This site on ribosomal protein eL22 poses a problem of mixed chemistry. Acidic side chains cluster around a small glycine, a neighbouring strand and loop carry both positive and negative charges, and a tryptophan offers a nonpolar face. A binder must meet each with a suitable partner while paying to strip water from the polar groups.

The target sequence: MKQVLKFTLDCTHPVEDGIMDAANFEQFLQERIKVNGKAGNLGGGVVTIERSKSKITVTSEVPFSKRYLKYLTKKYLKKNNLRDWLRVVANSKESYELRYFQINQDEEEEEEED

The starting antibody Fv: VH: DVQLQESGPSLVKPSQTLSLTCSVTGDTIKVKLLSWIRKFPGNRLEYMGYVNIIGQKFYNPSLKSRISITRDTSKNQYYLDLNSVTTEDTATYYCANLYRGYWGQGTLVTVSA VL: DIVLTQSPATLSVTPGNSVSLSCRASQSIYDQLHWYQQKSHESPRLLIKFADERFSGIPSRFSGSGSGTDFTLSINSVETEDFGMYFCQQDYQQPLTFGGGTKLEIK

Predicted complex (target, then binder):
Amino acid sequence: MKQVLKFTLDCTHPVEDGIMDAANFEQFLQERIKVNGKAGNLGGGVVTIERSKSKITVTSEVPFSKRYLKYLTKKYLKKNNLRDWLRVVANSKESYELRYFQINQDEEEEEEED
Amino acid sequence: DVQLQESGPSLVKPSQTLSLTCSVTGDTIKVKLLSWIRKFPGNRLEYMGYVNIIGQKFYNPSLKSRISITRDTSKNQYYLDLNSVTTEDTATYYCANLYRGYWGQGTLVTVSA
Amino acid sequence: DIVLTQSPATLSVTPGNSVSLSCRASQSIYDQLHWYQQKSHESPRLLIKFADERFSGIPSRFSGSGSGTDFTLSINSVETEDFGMYFCQQDYQQPLTFGGGTKLEIK
């Protein structure tokens, strides 16, 4: 029996402030998520992406790691010139949040539990 | 607190350019995106476009190349230019930060010969 | 463009009674639907974000529900200050669009 994996990224701050387009990010994930080495079709539906409020949820019937979501999110931030503004922070075993950098802090390496 | 205030002429002749300024005062760091919206006679609202703090812009395709939205970060001011206006551009113009619920008071611009 | 259709166009109500205002989207927009109130000579006032989240400072008599294409704004026990125009607005995709509005007036 397959386990369903569900990971959420909370984009409330940047979306609410209008510096991140949630629809654009959803499309980026649809194009970049690879299933069996192939991107662009979400494995024919074994991976789904949904938006609710300012949150993006990825649901997967196949192996999909929380770190993979973080990796893709960082790629998106870099592509859209947002890396100086936002970092990806874990706030639970199954979720991340986008937070603004604090002015006087260096970027930290993130510790995660898998 | 954030306050938004639209300013500019209330009467513009057809074929000219409508130019408006939105001044942002108070806690200005909270305004990272500025949108322009207009309300026509008859209560129809139209989203015109935005500019954000990193310089990204969006213009409603209905306005095509007639619209320009710009900002001056040192003055906390945002500008709307709508060129080649007609009487159908008569409306009340608002600047707003929609996500935070900040709206200016609106300024009526009449396009008339 | 996503079309938002509000009904009814005008809703007459006696203060103290409750009402529901409808907004229908031409395609699914998830919960990306917001409600505004606009009184005469005032700017729009944000009431509800994301279909059901009451904005800060909005009285609890205002509530929203729905997802996908069908959305409802409910006003429980309408007060005299509630009369005016109500607009729904979507931000699922650009360009952002507004509904045509519902006028809430005294019966």

HC and LC mark the binder's heavy and light chains, each numbered sequentially; all other residues are the target's. Every structure and change in binding here is computed by a model, not measured. Each design is built on and compared with the incumbent, the best so far.

Problem: What happens with proline in place of HC Leu33 and isoleucine in place of HC Tyr99?

Solution: Predicted affinity hardly moves, and the starting design remains the incumbent. Proline lies against Asp17 where leucine met Gly18, and isoleucine keeps tyrosine's contact with Glu16 but not Val15. Elsewhere, new packing on Ile19 may offset losses that include the salt bridge from LC Asp52 to Lys53.

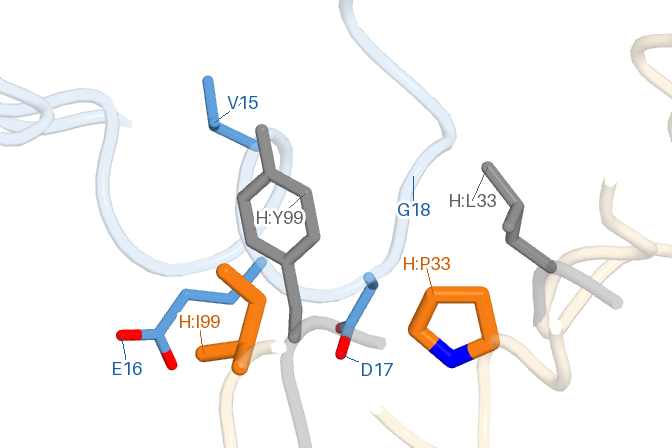
Proline at HC 33 and isoleucine at HC 99 near target Val15 to Gly18, with old side chains gray, new ones orange and target residues blue. Throughout, dashed lines are the polar contacts of just the one model drawn; the discussion ignores those that don't recur across predictions.

Problem: How does a design fare with isoleucine in place of HC Tyr99, glutamine in place of LC Asp31 and asparagine in place of LC Lys49?

Solution: Predicted affinity falls sharply, and the model cannot place the binder reliably. In the incumbent, Asp31 hydrogen-bonds to Ser52 and the Lys53 backbone, while framework residue LC Lys49 pairs with Glu16. Isoleucine was tolerated alongside proline, so suspicion leans toward the LC swaps, each of which removes a charge.

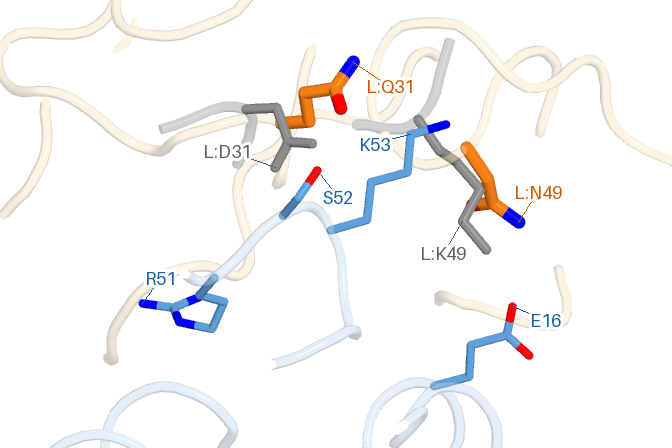
Glutamine at LC 31 and asparagine at LC 49, with target Glu16, Ser52 and Lys53.

Problem: What does asparagine in place of LC Gln32 do?

Solution: It is predicted to destabilize the complex, and the pose becomes uncertain. This CDR-L1 glutamine hydrogen-bonds to the backbone of Lys53. Asparagine carries the same amide on a chain one carbon shorter, so it probably falls short.

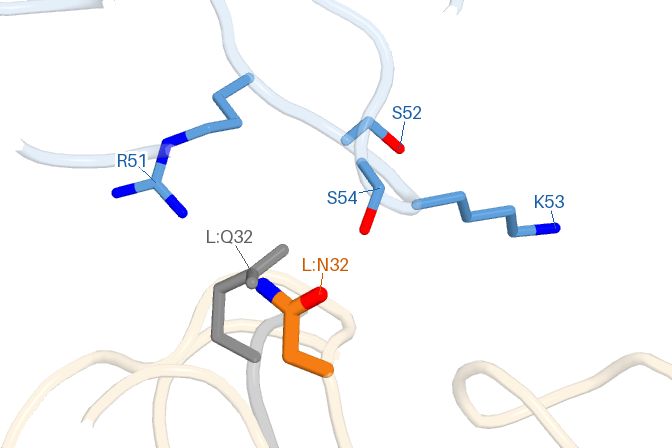
Asparagine at LC 32, with target Arg51 to Ser54.

Problem: What follows from methionine in place of LC Tyr30?

Solution: Computed binding stays about level, and the incumbent stands. Tyrosine rests against Arg51, and methionine does likewise while also touching Glu50. The aromatic ring seems dispensable here.

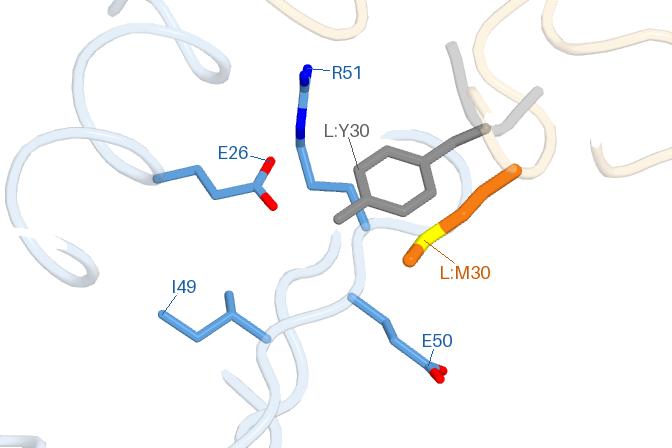
Methionine at LC 30, with target Glu50 and Arg51.

Problem: What is the effect of arginine in place of HC Tyr99?

Solution: Predicted affinity decreases greatly, with no dependable pose. The CDR-H3 tyrosine lies against Val15 and Glu16. A cation looks attractive beside glutamate, but this position may be too enclosed for it, or too near the positive HC Arg100.

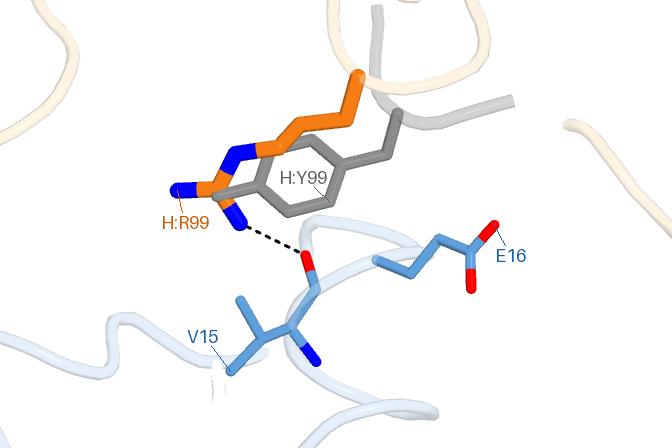
Arginine at HC 99, with target Val15 and Glu16.

Problem: What if arginine in place of HC Tyr99 comes with arginine in place of LC Lys49 and alanine in place of LC Phe50?

Solution: Computed binding goes far down, and the binder's position is unresolved. The swaps alter the Glu16 salt bridge partner and remove the CDR-L2 ring that lies along Lys53. Arginine at HC 99 already gives a large predicted loss alone, so little can be learned about the others.

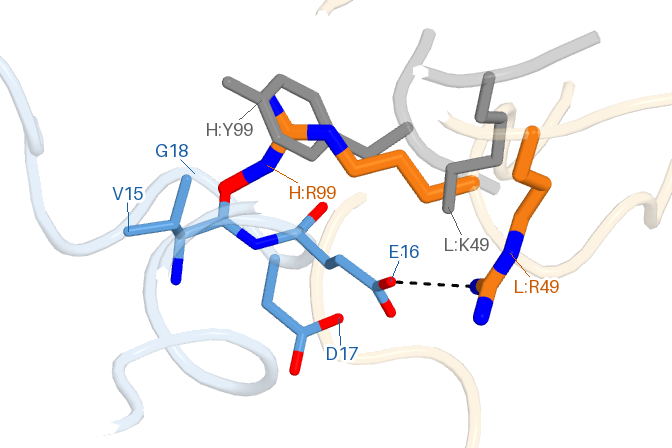
Arginines at HC 99 and LC 49, with target Val15 to Gly18.

Problem: What comes of glycine in place of HC Asn52 and leucine in place of LC Phe50?

Solution: The pair is predicted to destabilize the complex severely, and no trustworthy arrangement emerges. Glycine has no side chain to repeat asparagine's hydrogen bond to the Gly18 backbone, and leucine lacks the flat face that phenylalanine offers Lys53. Either could be responsible.

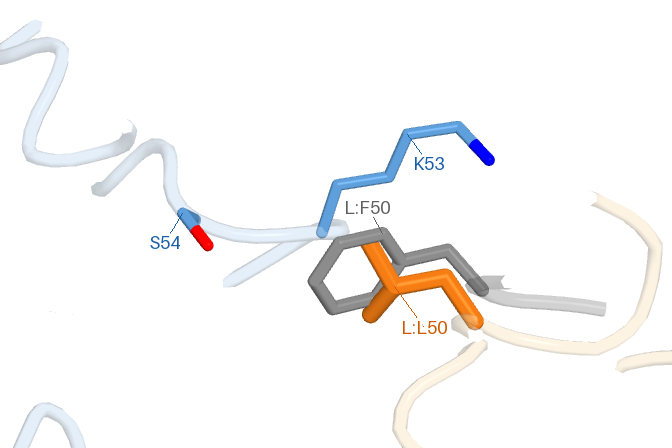
Leucine at LC 50, with target Lys53 and Ser54.

Problem: How does valine in place of HC Leu33 perform?

Solution: Predicted affinity rises, and this design becomes the incumbent. Both residues sit against Gly18, so the contacts do not explain the gain. Perhaps the shorter side chain lets CDR-H1 settle more comfortably on the target's loop.

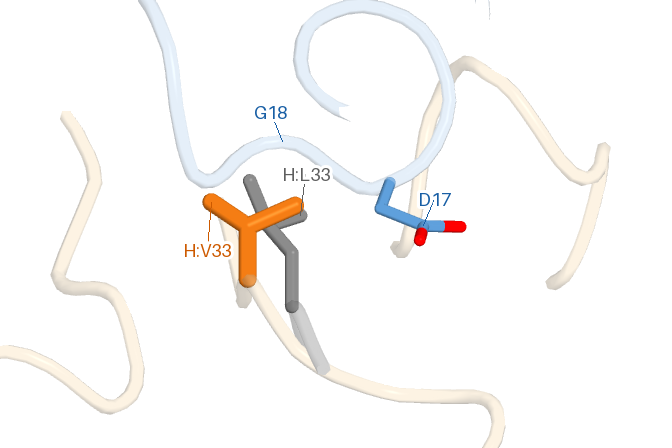
Valine at HC 33, with target Asp17 and Gly18.

Problem: What happens with arginine in place of HC Lys32 and threonine in place of LC Asp31?

Solution: Predicted affinity falls steeply, and the docking is uncertain. In the incumbent, Lys32 forms a salt bridge with Asp17 and touches Ile19. Arginine keeps the charge with a bulkier tip, while threonine gives up the carboxylate that faces Ser52 and Lys53. Their effects cannot be separated.

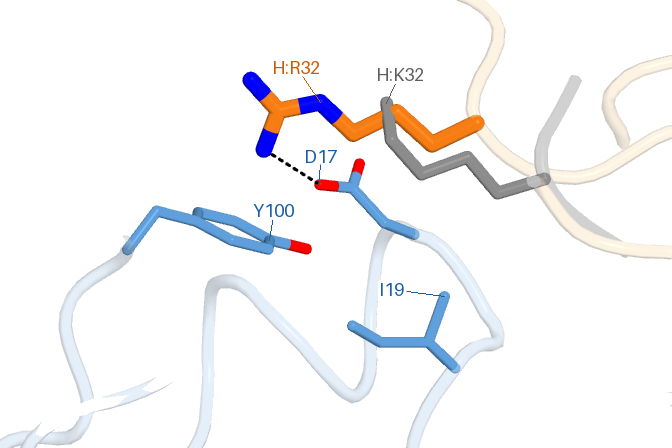
Arginine at HC 32, with target Asp17, Ile19 and Tyr100.

Problem: What about glutamate in place of HC Tyr50 and asparagine in place of LC Asp31?

Solution: Computed binding goes down heavily, with no convincing pose. HC Tyr50 hydrogen-bonds to Asp21, which would probably repel a glutamate. Asparagine keeps aspartate's shape but loses its charge beside Lys53, which may add to the cost.

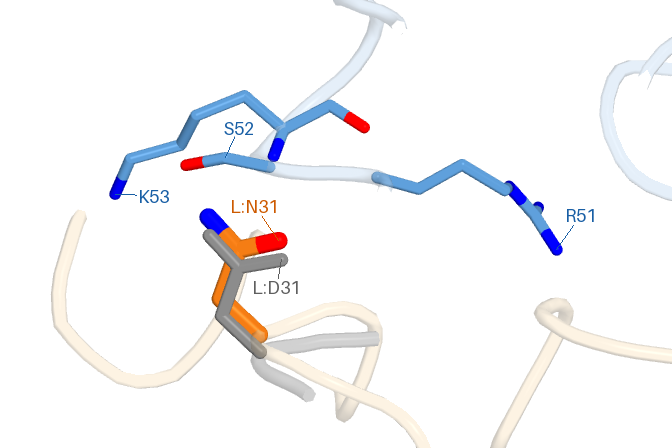
Asparagine at LC 31, laid onto the earlier design's pose, with target Arg51, Ser52 and Lys53.

Problem: How does a design fare with glutamine in place of LC Asp31 and tryptophan in place of LC Gln93?

Solution: Predicted affinity decreases. Tryptophan settles against Ala23, which Gln93 only grazed. The new glutamine still bonds to Ser52 but loses aspartate's hold on Lys53, and neighbouring LC Gln32 lets go of Arg51. The added packing apparently does not make up for a loosened polar network.

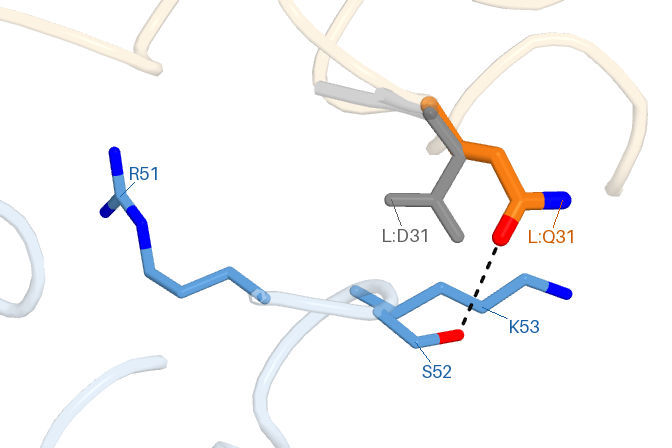
Glutamine at LC 31, with target Arg51, Ser52 and Lys53.

Problem: What follows from methionine in place of HC Tyr99 and serine in place of LC Tyr30?

Solution: Together they are predicted to stabilize the complex, and both join valine in the incumbent. Methionine stays against Glu16, though not Val15. Serine trades the ring's contact with Glu50 for a hydrogen bond to the Arg51 backbone. A small hydroxyl suits an exposed strand, but neither swap is tested alone.

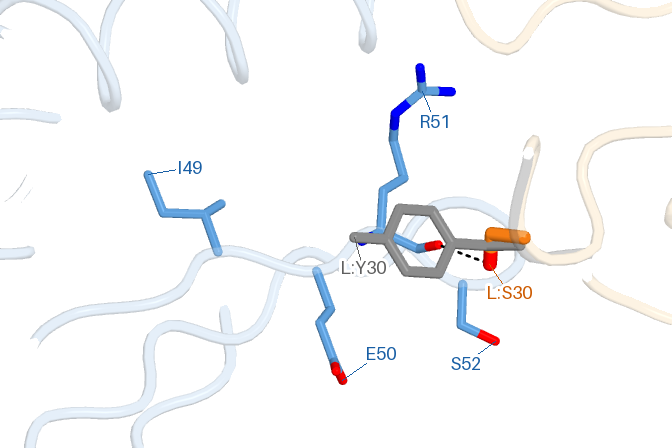
Serine at LC 30, with target Ile49 to Ser52.

Problem: What is the effect of leucine in place of HC Ile53, arginine in place of LC Tyr92 and phenylalanine in place of LC Leu96?

Solution: Predicted affinity increases, and all three pass into the incumbent. The CDR-L3 arginine preserves the backbone hydrogen bond to Arg51 and adds salt bridges with Glu26 and Glu50, which plausibly outweigh Arg51's nearby positive charge. Leucine keeps Trp85 but leaves Ile19, and phenylalanine just brushes Ala23, where Leu96 had no lasting contact. The salt bridges are the likeliest explanation, though unproven.

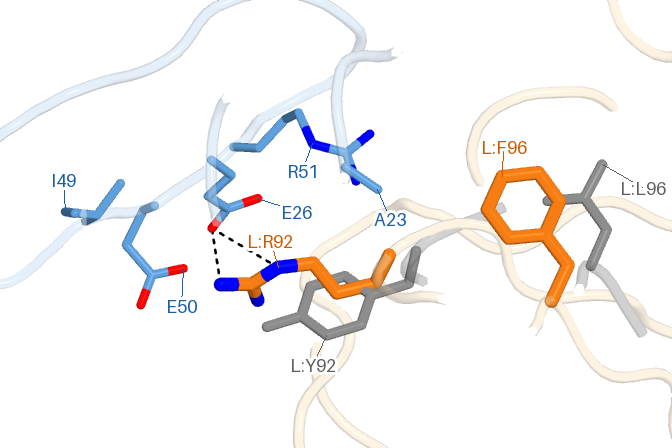
Arginine at LC 92 and phenylalanine at LC 96, with target Ala23, Glu26, Glu50 and Arg51.

Problem: What comes of leucine in place of HC Tyr50 and arginine in place of LC Gln32?

Solution: Predicted affinity falls a long way, and the model settles on no clear pose. Leucine cannot hydrogen-bond to Asp21 as tyrosine does. Arginine replaces a neutral amide bonded to Arg51 and the Lys53 backbone, probably bringing like charges together. Both may contribute.

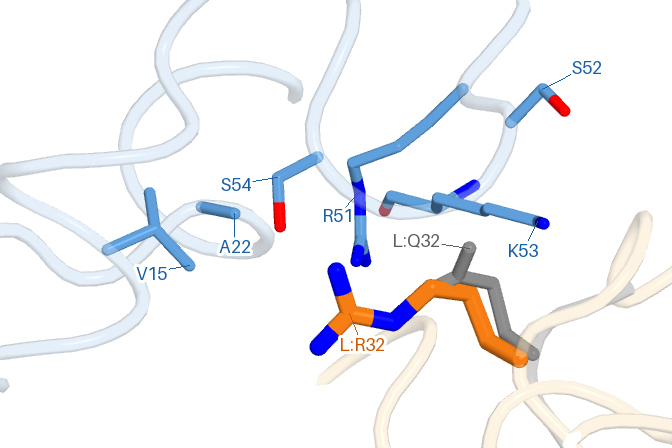
Arginine at LC 32, laid onto the earlier design's pose, with target Arg51 to Ser54.

Problem: What happens with phenylalanine in place of HC Leu53 and tyrosine in place of LC Arg92?

Solution: Computed binding goes down sharply. Tyrosine retains the backbone bond to Arg51 and lies against it, but forfeits the Glu26 and Glu50 salt bridges. Phenylalanine reaches beyond Trp85 to Ile19 and the target's Tyr100, yet the binder shifts and HC Tyr50 loses Asp21. Broader nonpolar contact seems a poor exchange for these polar links.

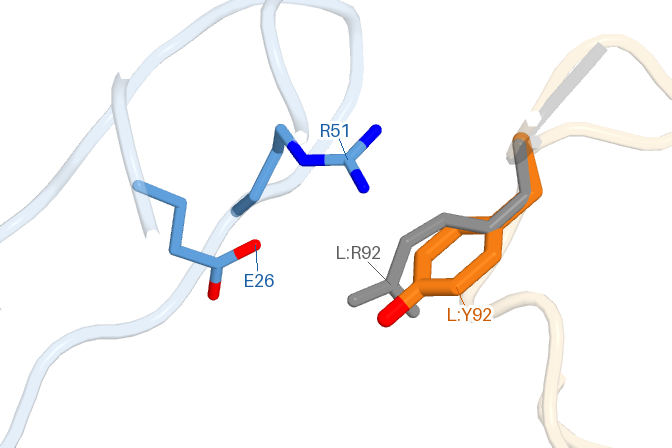
Tyrosine at LC 92, with target Glu26 and Arg51 and the old binder laid onto the new pose.

Problem: How does a design fare with phenylalanine in place of HC Leu53, tyrosine in place of HC Met99 and tyrosine in place of LC Arg92?

Solution: Predicted affinity decreases, though less severely than in the previous design. Phenylalanine spreads as before, and the Glu26, Glu50 and Asp21 links are again lost. Tyrosine at HC 99 regains Val15, and HC Tyr50 finds the Gly18 backbone. Restoring Tyr99 appears to soften the loss, so methionine is not necessarily preferable in every setting.

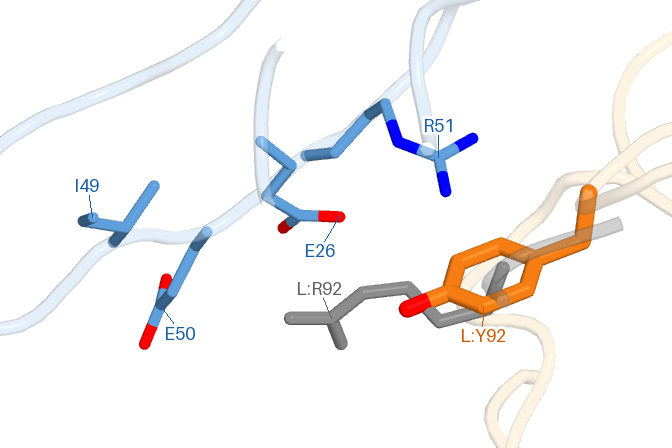
Tyrosine at LC 92, with target Glu26, Glu50 and Arg51.

The best design overall carries HC Val33, Leu53 and Met99 with LC Ser30, Arg92 and Phe96. Its predicted affinity is far above the start's, and its interface is modelled with confidence.

Its sequence: VH: DVQLQESGPSLVKPSQTLSLTCSVTGDTIKVKVLSWIRKFPGNRLEYMGYVNLIGQKFYNPSLKSRISITRDTSKNQYYLDLNSVTTEDTATYYCANLMRGYWGQGTLVTVSA VL: DIVLTQSPATLSVTPGNSVSLSCRASQSISDQLHWYQQKSHESPRLLIKFADERFSGIPSRFSGSGSGTDFTLSINSVETEDFGMYFCQQDRQQPFTFGGGTKLEIK

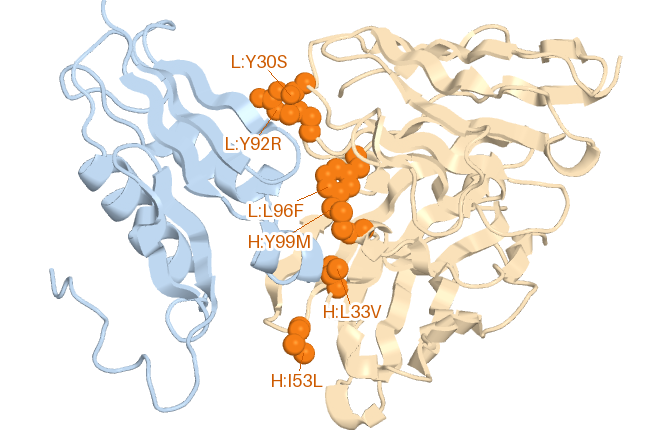
The whole final complex, target pale blue and binder pale orange, with side chains that differ from the start as orange spheres.

Along the target's Arg51 to Lys53, the predictions favor precise polar partners: serine at LC 30, aspartate at LC 31 and full-length glutamine at LC 32, with LC Phe50 and Glu53 meeting Lys53. They favor arginine at LC 92 toward Glu26 and Glu50, although that swap is never isolated.

On the heavy chain, they favor compact valine at 33 against Gly18, the hydrogen-bonding Tyr50 and Asn52 toward Asp21 and the Gly18 backbone, and aliphatic residues at 53 and 54 on Trp85. HC Lys32 and Arg100 attend Asp17, HC Gln56 bonds to Asn80, and HC 99 suits an uncharged side chain beside Glu16.

The clearest things to avoid are arginine at HC 99 and shortening LC Gln32 to asparagine. Designs that replace LC Asp31, LC Phe50 or HC Tyr50, or put phenylalanine at HC 53, also lose predicted affinity, though always alongside other swaps. Overall, the predictions favor keeping the hydrogen-bond network intact and adding charge only where it has room to reach a partner.